# Editing a minibinder against a bacterial peptidase A2 domain

A phenylalanine stands out from a helix of the target, a bacterial peptidase A2 domain-containing protein, and offers its ring to an 83-residue helical minibinder. None of these binders has been made or assayed, and every structure and binding effect is a prediction.

Target sequence: MPILHVHYDGEGKTPEGKIVKIPPGITLTQHGPVVQVIIGLSQTFSDQLLQQGNALPTPVSGNALIDTGASATCIDDEVAQRIGLPAIDVVSIASASHAVTQQNVYPVQMEIVGSPIRVNVPRAIGANLQVQGIIALIGRDYLQHCTLHYNGIAGSITLSI

Starting binder: NRRRKRRRFRRNFKFFKKFLDEELAGFYTEEELKRLKKLIKKAFKEELEELLEEDDDDSENEDFQKALRAFRRVMIEFQRSRQ

This is the structural model for those sequences.
């Protein structure tokens, strides 16, 4: 059973310049349940390229936020462009800004670093995530297959499949 | 050349059918999957007819990109019909 455990240690400085330990619960609250991921082509597209004798595109690594408030997993559009992900669909997303936006859909495989967890996300939704300093939001479409334990007191998470 | 184009067409159609069955099936009902497969087959047949009328000697990757665009067009149109 694949398991990831992350303990959110942190450090800060006093006004006098001393290094102090930030309680892990505060770190988790401030930044959320961030994990490192590797994003690449979904398995079927990867197998096709290998069968053709082609190299796989270079995957991209970065931070992802586990987001139980998101129904669908999202990836950053510029990251999708860097990998060279094919857009397999376009969906309409209504926003509070009065505009219906068109978002690309990408077939990805997402690995969570520090674990053997690697899952196809065949309809990942393109978004602009750069301002948040993340490359992906891991939504309920991913999490429905997982057990997630969020320990706010200890400042840790555990994710298992 | 015509035989090569037909062979690539069949390979590309088989790939996108596999992708639909293996990775996308959970997003659609069985009835929707049947309809999608018919629409994709139709779109790929039309693409092949255009390719056979052209004397261009496309690379394997160029043919795959044309198939991907046809697949994407079907998916977009199908999504609109569900709304």
């Amino acid at each position: 059973m694949p398991i990831l455990h992350v303990h959110y240690d942190g450090e800060g400085k006093t006004p006098e310049g001393k290094i102090v330990k930030i309680p892990p619960g505060i770190t988790l609250t401030q930044h959320g349940p961030v994990v490192q991921v590797i994003i690449g082509l979904s398995q079927t597209f990867s197998d096709q390229l290998l069968q053709q004798g082609n190299a796989l595109p270079t995957p991209v690594s970065g931070n992802a936020l586990i987001d139980t408030g998101a129904s669908a997993t999202c990836i950053d559009d510029e990251v999708a462009q860097r990998i060279g992900l094919p857009a397999i669909d376009v969906v309409s997303i209504a926003s509070a800004s009065h505009a219906v936006t068109q978002q690309n859909v990408y077939p990805v495989q997402m690995e969570i670093v520090g674990s053997p967890i690697r899952v196809n996300v065949p309809r990942a939704i393109g978004a602009n995530l750069q301002v948040q300093g993340i490359i992906a939001l891991i939504g309920r479409d991913y999490l429905q297959h997982c057990t997630l334990h969020y320990n706010g007191i200890a400042g840790s998470i555990t994710l298992s499949i | 050349n015509r035989r090569r184009k037909r062979r690539r067409f069949r390979r590309n159609f088989k790939f996108f059918k596999k992708f639909l069955d293996e990775e996308l099936a959970g997003f659609y009902t069985e009835e929707e999957l049947k309809r999608l497969k018919k629409l994709i087959k139709k779109a790929f047949k039309e693409e092949l007819e255009e390719l056979l009328e052209e004397d261009d000697d496309d690379s394997e990757n160029e043919d795959f990109q044309k198939a991907l665009r046809a697949f994407r067009r079907v998916m977009i149109e199908f999504q609109r019909s569900r709304q």

That phenylalanine is the target's F45. Around it gather the binder's F15, F16 and F19 from helix 1 and F64 from helix 3. The end of helix 1 covers the target's P122–R123 loop, while helix 3 runs along target residues P86 to V90. Each mutant is made from, and compared with, the best design so far, called the template.

## F19S+F27Y+F64N

F19S+F27Y+F64N scores far below the starting template. The binder's F19 normally lies against target T44, F45, I88 and P107, its F64 against F45, and its F27 against P122 and R123. The mutant has no reliable placement. Stripping two rings from around the target's F45 is a plausible cause, although the edits cannot be separated.

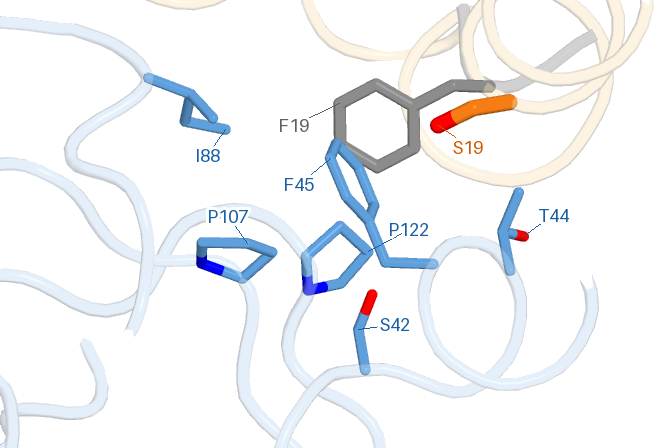
F19S beside target S42, T44, F45, I88, P107 and P122, with the old side chain gray, the new one orange and the target's residues blue. The close-ups each come from a single predicted structure, whose polar contacts are dashed; the description keeps to bonds found in a majority of the models.

## F19Y+R72N+I76E

With F19Y+R72N+I76E, the binder is predicted to bind far more weakly, and its position is uncertain. Tyrosine adds a hydroxyl in a largely nonpolar spot, asparagine shortens the side chain lying on target A87 and I88, and glutamate brings an acid toward target D89 and V90. Any of these could be costly.

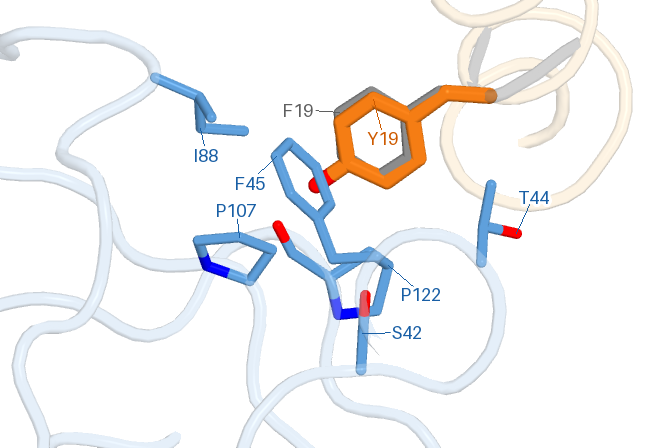
F19Y, laid onto the template's pose, among target T44, F45, I88 and P107.

## F19L+F27Y+F71R

The mutant F19L+F27Y+F71R also scores far below the template. The binder's L19 keeps only target F45, and its Y27 only R123. Its R71 finds a hydrogen bond to the target's I88 backbone, but binder L24 leaves P122, R72 leaves I88, and Y28 switches its hydrogen bond from R123 to D89. The new contacts apparently do not repay the lost packing.

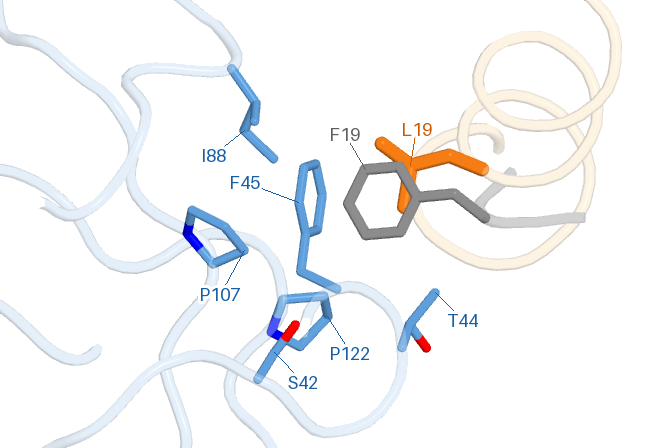
F19L with target T44, F45, I88 and P107.

## E22Y+E23W+R72K

E22Y+E23W+R72K is predicted to bind much more weakly. In the template, E23 hydrogen-bonds to target S42 and T44, while E22 only grazes T44. Bulky aromatics may suit this polar edge poorly, but the mutant cannot be placed with confidence, and the lysine facing target A87 and I88 may share the blame.

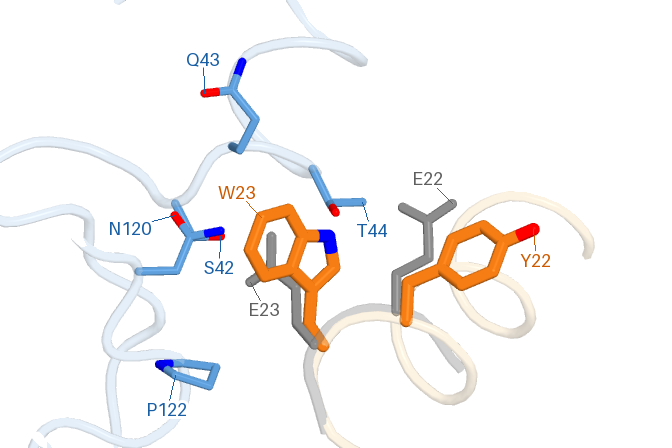
E23W and E22Y, superposed on the template's pose, near target S42, Q43, T44, N120 and P122.

## N61F

N61F scores about level with the template. The binder's N61 has no lasting partner, whereas phenylalanine reaches target L49 and N54. Binder F64 also picks up target Q52, and R72 bonds to the target's A87 backbone. These added contacts bring no clear benefit, and the template stays as it is.

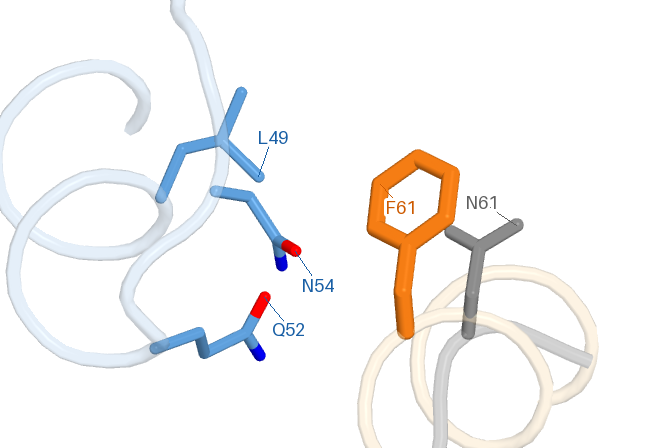
N61F beside target L49, Q52 and N54.

## L24K

The single edit L24K drops the score far below the template's. Leucine rests on the target's P122 and R123, and with lysine no dependable complex emerges. The edit probably both removes a nonpolar cover from the proline and sets a positive charge against the arginine.

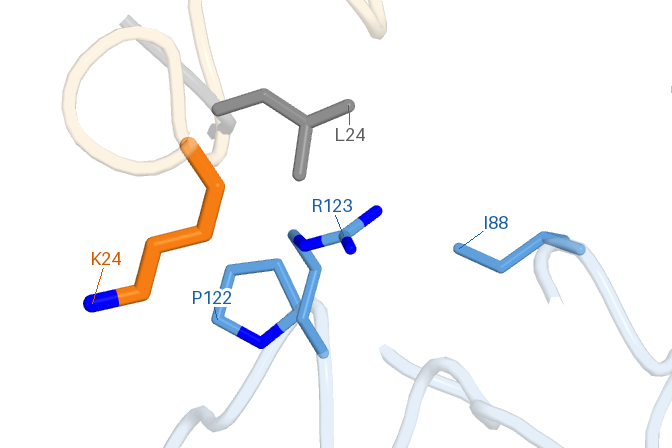
L24K with target I88, P122 and R123.

## R11E+E23D+N61F

R11E+E23D+N61F is predicted to bind more tightly and becomes the template. The binder's shorter D23 keeps a hydrogen bond to target T44 and contact with P122, giving up S42. Its F61 again meets target L49 and N54, and F64 gains Q52. Binder position 11 has no persistent contact before or after, so any effect of its charge reversal is presumably indirect. Since N61F alone is neutral, the gain seems to need at least one of the other edits.

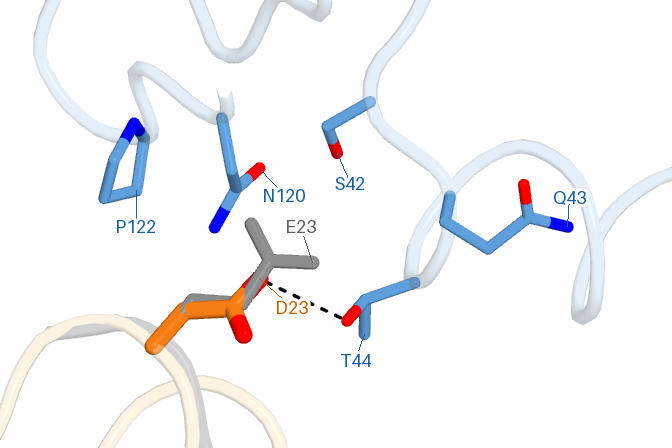
E23D among target S42, Q43, T44, N120 and P122.

## L68Q

Against the new template, L68Q scores far lower. The binder's L68 now sits on target F45, but glutamine only brushes F45 and P86. Helix 1 contacts shift too: binder F16 leaves F45, and D23 trades target T44 and P122 for S42. A polar amide seems to unsettle the nonpolar cluster that the two helices share.

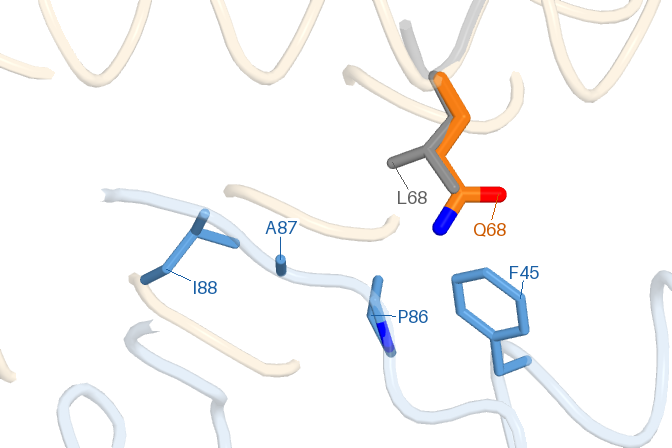
L68Q facing target F45, P86, A87 and I88.

## F15L

F15L is predicted to bind far more weakly. Leucine touches the same target residues as the ring, T44, F45 and Q48, so the local partners do not explain the loss. Over on helix 3, however, binder F61 loses target L49 and N54, and F64 loses Q48. The larger ring may help hold both helices in position.

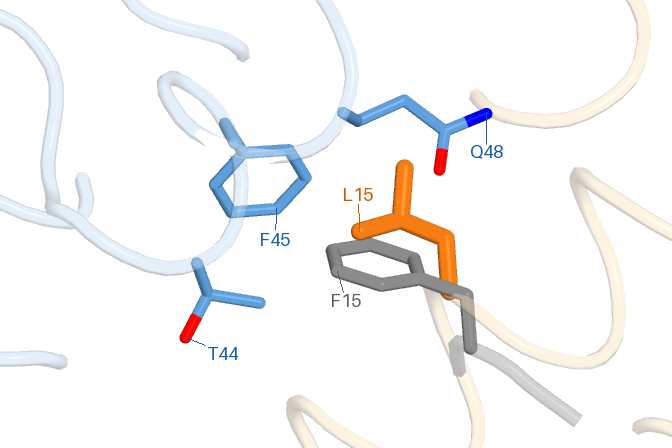
F15L against target T44, F45 and Q48.

## Q79L

The Q79L mutant scores below the template. Either side chain contacts target V91, so extra nonpolar character wins no new partner. Elsewhere, binder D23 slips off target P122, and a backbone hydrogen bond between binder I76 and target D89 disappears. These changes offer no firm explanation.

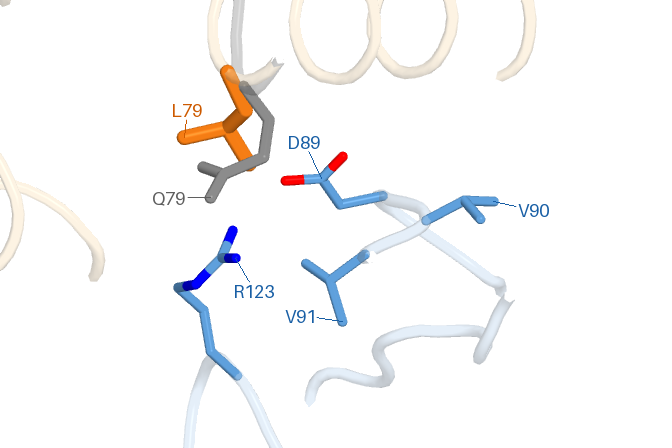
Q79L near target D89, V90, V91 and R123.

## E60D

Predicted binding is essentially unchanged by E60D, which is not kept. The binder's glutamate lies against target Q52, which the shorter aspartate hardly reaches. The backbone hydrogen bond from binder I76 to target D89 goes as well, suggesting that neither contact matters much.

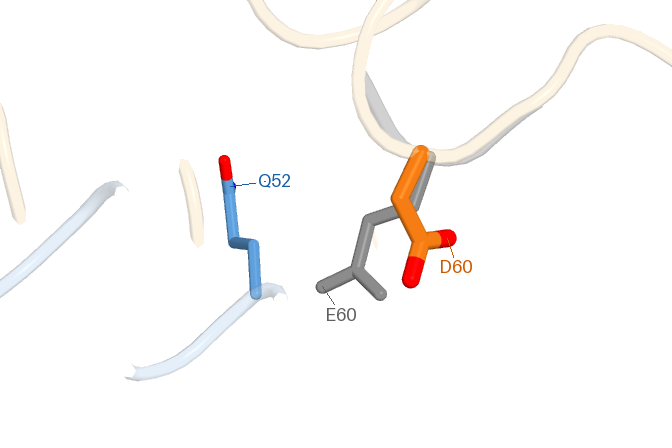
E60D beside target Q52.

## R72G

R72G scores far below the template. Arginine lays its long side chain along target A87 and I88, and the glycine mutant finds no convincing binding position. Glycine removes that surface and also tends to destabilize helices, so packing, helix 3 itself, or both may suffer.

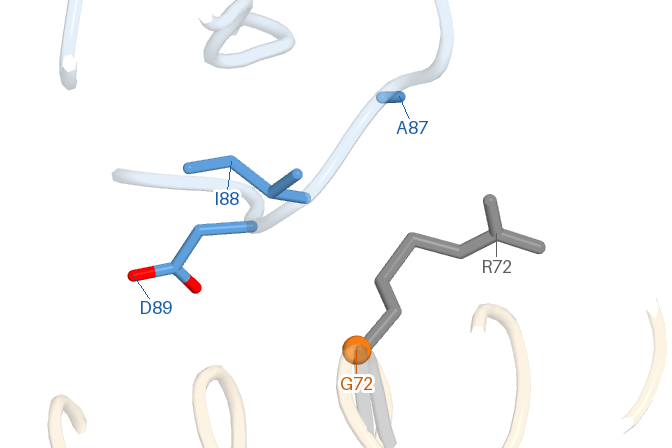
R72G, overlaid on the template's pose, with target A87, I88 and D89.

## E60D+M75Y+I76R

The combination E60D+M75Y+I76R is predicted to bind much more weakly. The template's M75 and I76 lie on the target strand at D89 and V90, while the mutant's placement is unresolved. Because E60D is tolerated alone, suspicion falls on the tyrosine, the arginine or both, which may be too bulky for this strand.

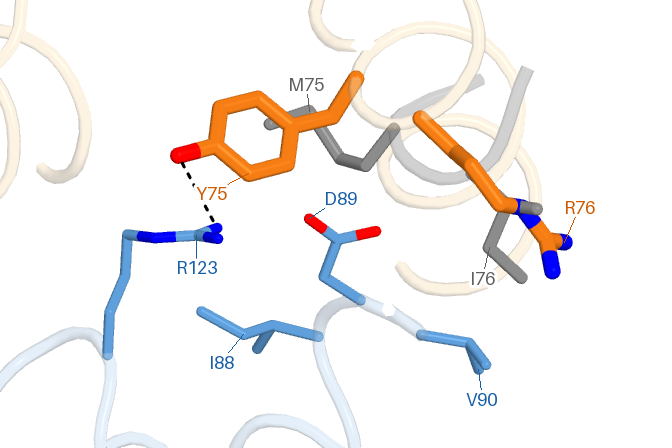
M75Y and I76R by target I88, D89, V90 and R123.

## L68I

L68I scores above the template and is carried forward. Isoleucine keeps target F45 and adds P86, and binder F71 settles onto target I88, although the backbone hydrogen bond between binder I76 and target D89 is lost. Set beside the glutamine result, this suggests that the position needs a nonpolar side chain, and that branching nearer the backbone fits the space better.

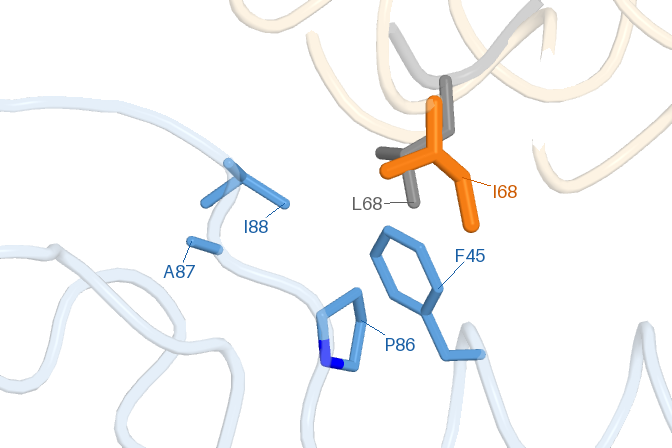
L68I facing target F45, P86, A87 and I88.

## F27L

F27L makes little difference to predicted binding and is not adopted. The ring covers target P122 and R123, whereas leucine only skims R123, and binder Y28 loses its hydrogen bond to that arginine. New contacts from binder F19 to target P122 and from binder D23 to target T44 may compensate.

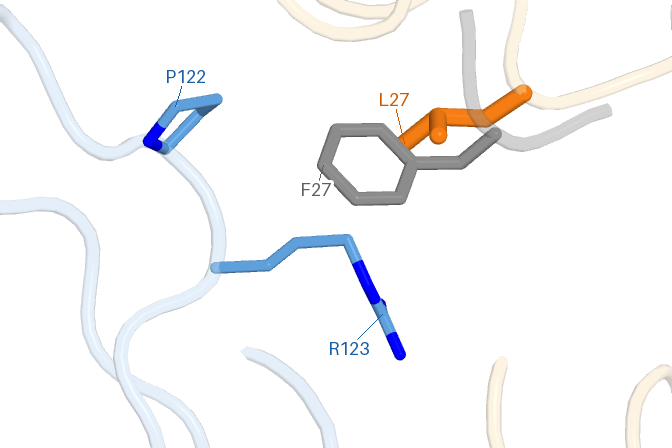
F27L next to target P122 and R123.

## E54S+I76V+Q79N

E54S+I76V+Q79N scores on a par with the template, which is retained. Binder position 54 is in a loop without a regular target partner, and valine preserves the contact with target V90. The binder's N79 hydrogen-bonds to target D89, while R72 gains contact with D89 and a bond to the A87 backbone. The extra hydrogen bonds yield no evident net gain.

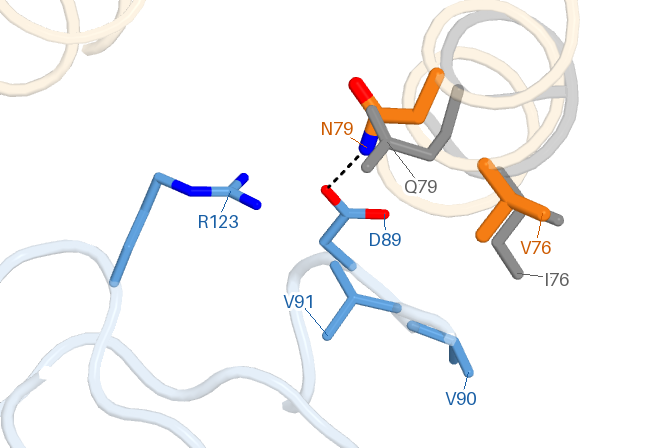
Q79N and I76V with target D89, V90, V91 and R123.

## F64H

With F64H, the binder is predicted to bind more weakly. Phenylalanine spans target F45, Q48, L49 and Q52, but histidine holds only Q48, and the neighbouring binder F61 loses target N54. The smaller, more polar ring seems to cover this helix poorly, despite a new hydrogen bond from binder R72 to target N104.

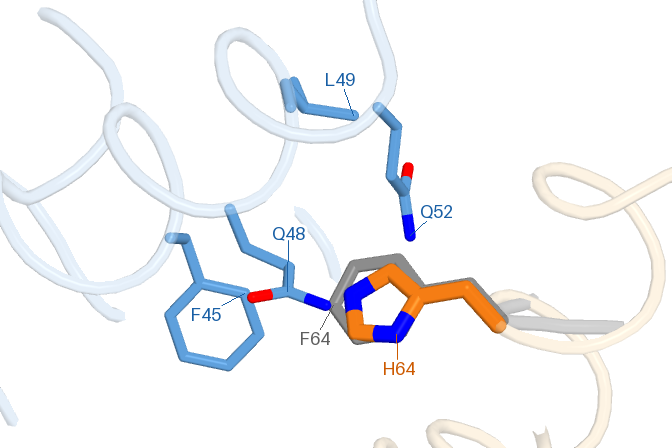
F64H against target F45, Q48, L49 and Q52.

## F19W

F19W scores below the template. Tryptophan keeps target F45 and I88 and adds T44, and binder R72 bonds to target N104, so lost contacts are not the explanation. The indole may simply fit less comfortably. A site shaped for phenylalanine would also agree with the serine, tyrosine and leucine mutants, although each of those carries other edits.

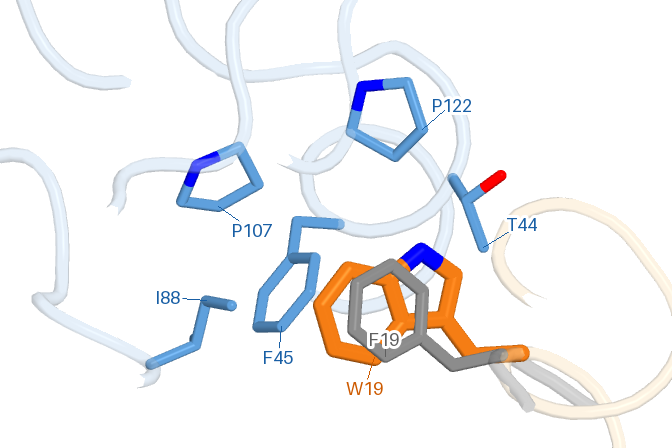
F19W among target T44, F45, I88, P107 and P122.

## R11E+E23D+N61F+L68I

The best design carries R11E+E23D+N61F+L68I. It is predicted to bind far more tightly than the starting binder, with a confidently modelled interface.

Final binder: NRRRKRRRFRENFKFFKKFLDEDLAGFYTEEELKRLKKLIKKAFKEELEELLEEDDDDSEFEDFQKAIRAFRRVMIEFQRSRQ

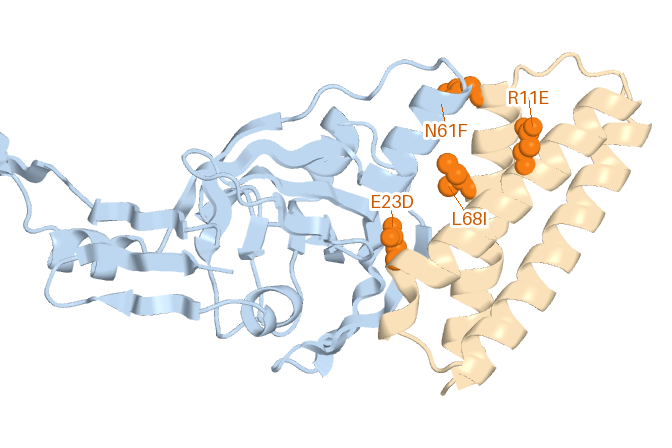
The final complex, with the target pale blue, the binder pale orange and the side chains changed by R11E+E23D+N61F+L68I as orange spheres.

## What this target wants

The predictions favor a nonpolar cluster around the target's F45: phenylalanines at binder positions 15, 19 and 64, and isoleucine at 68. Binder F16 belongs to this cluster but is never edited. Shape appears to matter too, since leucine at 15 and tryptophan at 19 both score lower. At the edges, binder D23 bonds to target T44 and F61 covers target L49 and N54, though these are favored only as a set with E11.

Beyond the cluster, the models prefer leucine at binder position 24 over the target's P122–R123 loop, and arginine at 72 along target A87 and I88. Moderate nonpolar side chains at binder positions 75 and 76 appear to suit the target's D89–V90 strand, and glutamine does better than leucine at 79. Binder positions 27 and 60 tolerate some shortening.

The predictions argue against polar replacements at binder positions 64 and 68, lysine at 24 and glycine at 72, and less certainly against bulky residues at 22, 23, 75 and 76. They favor preserving close nonpolar packing over collecting extra hydrogen bonds.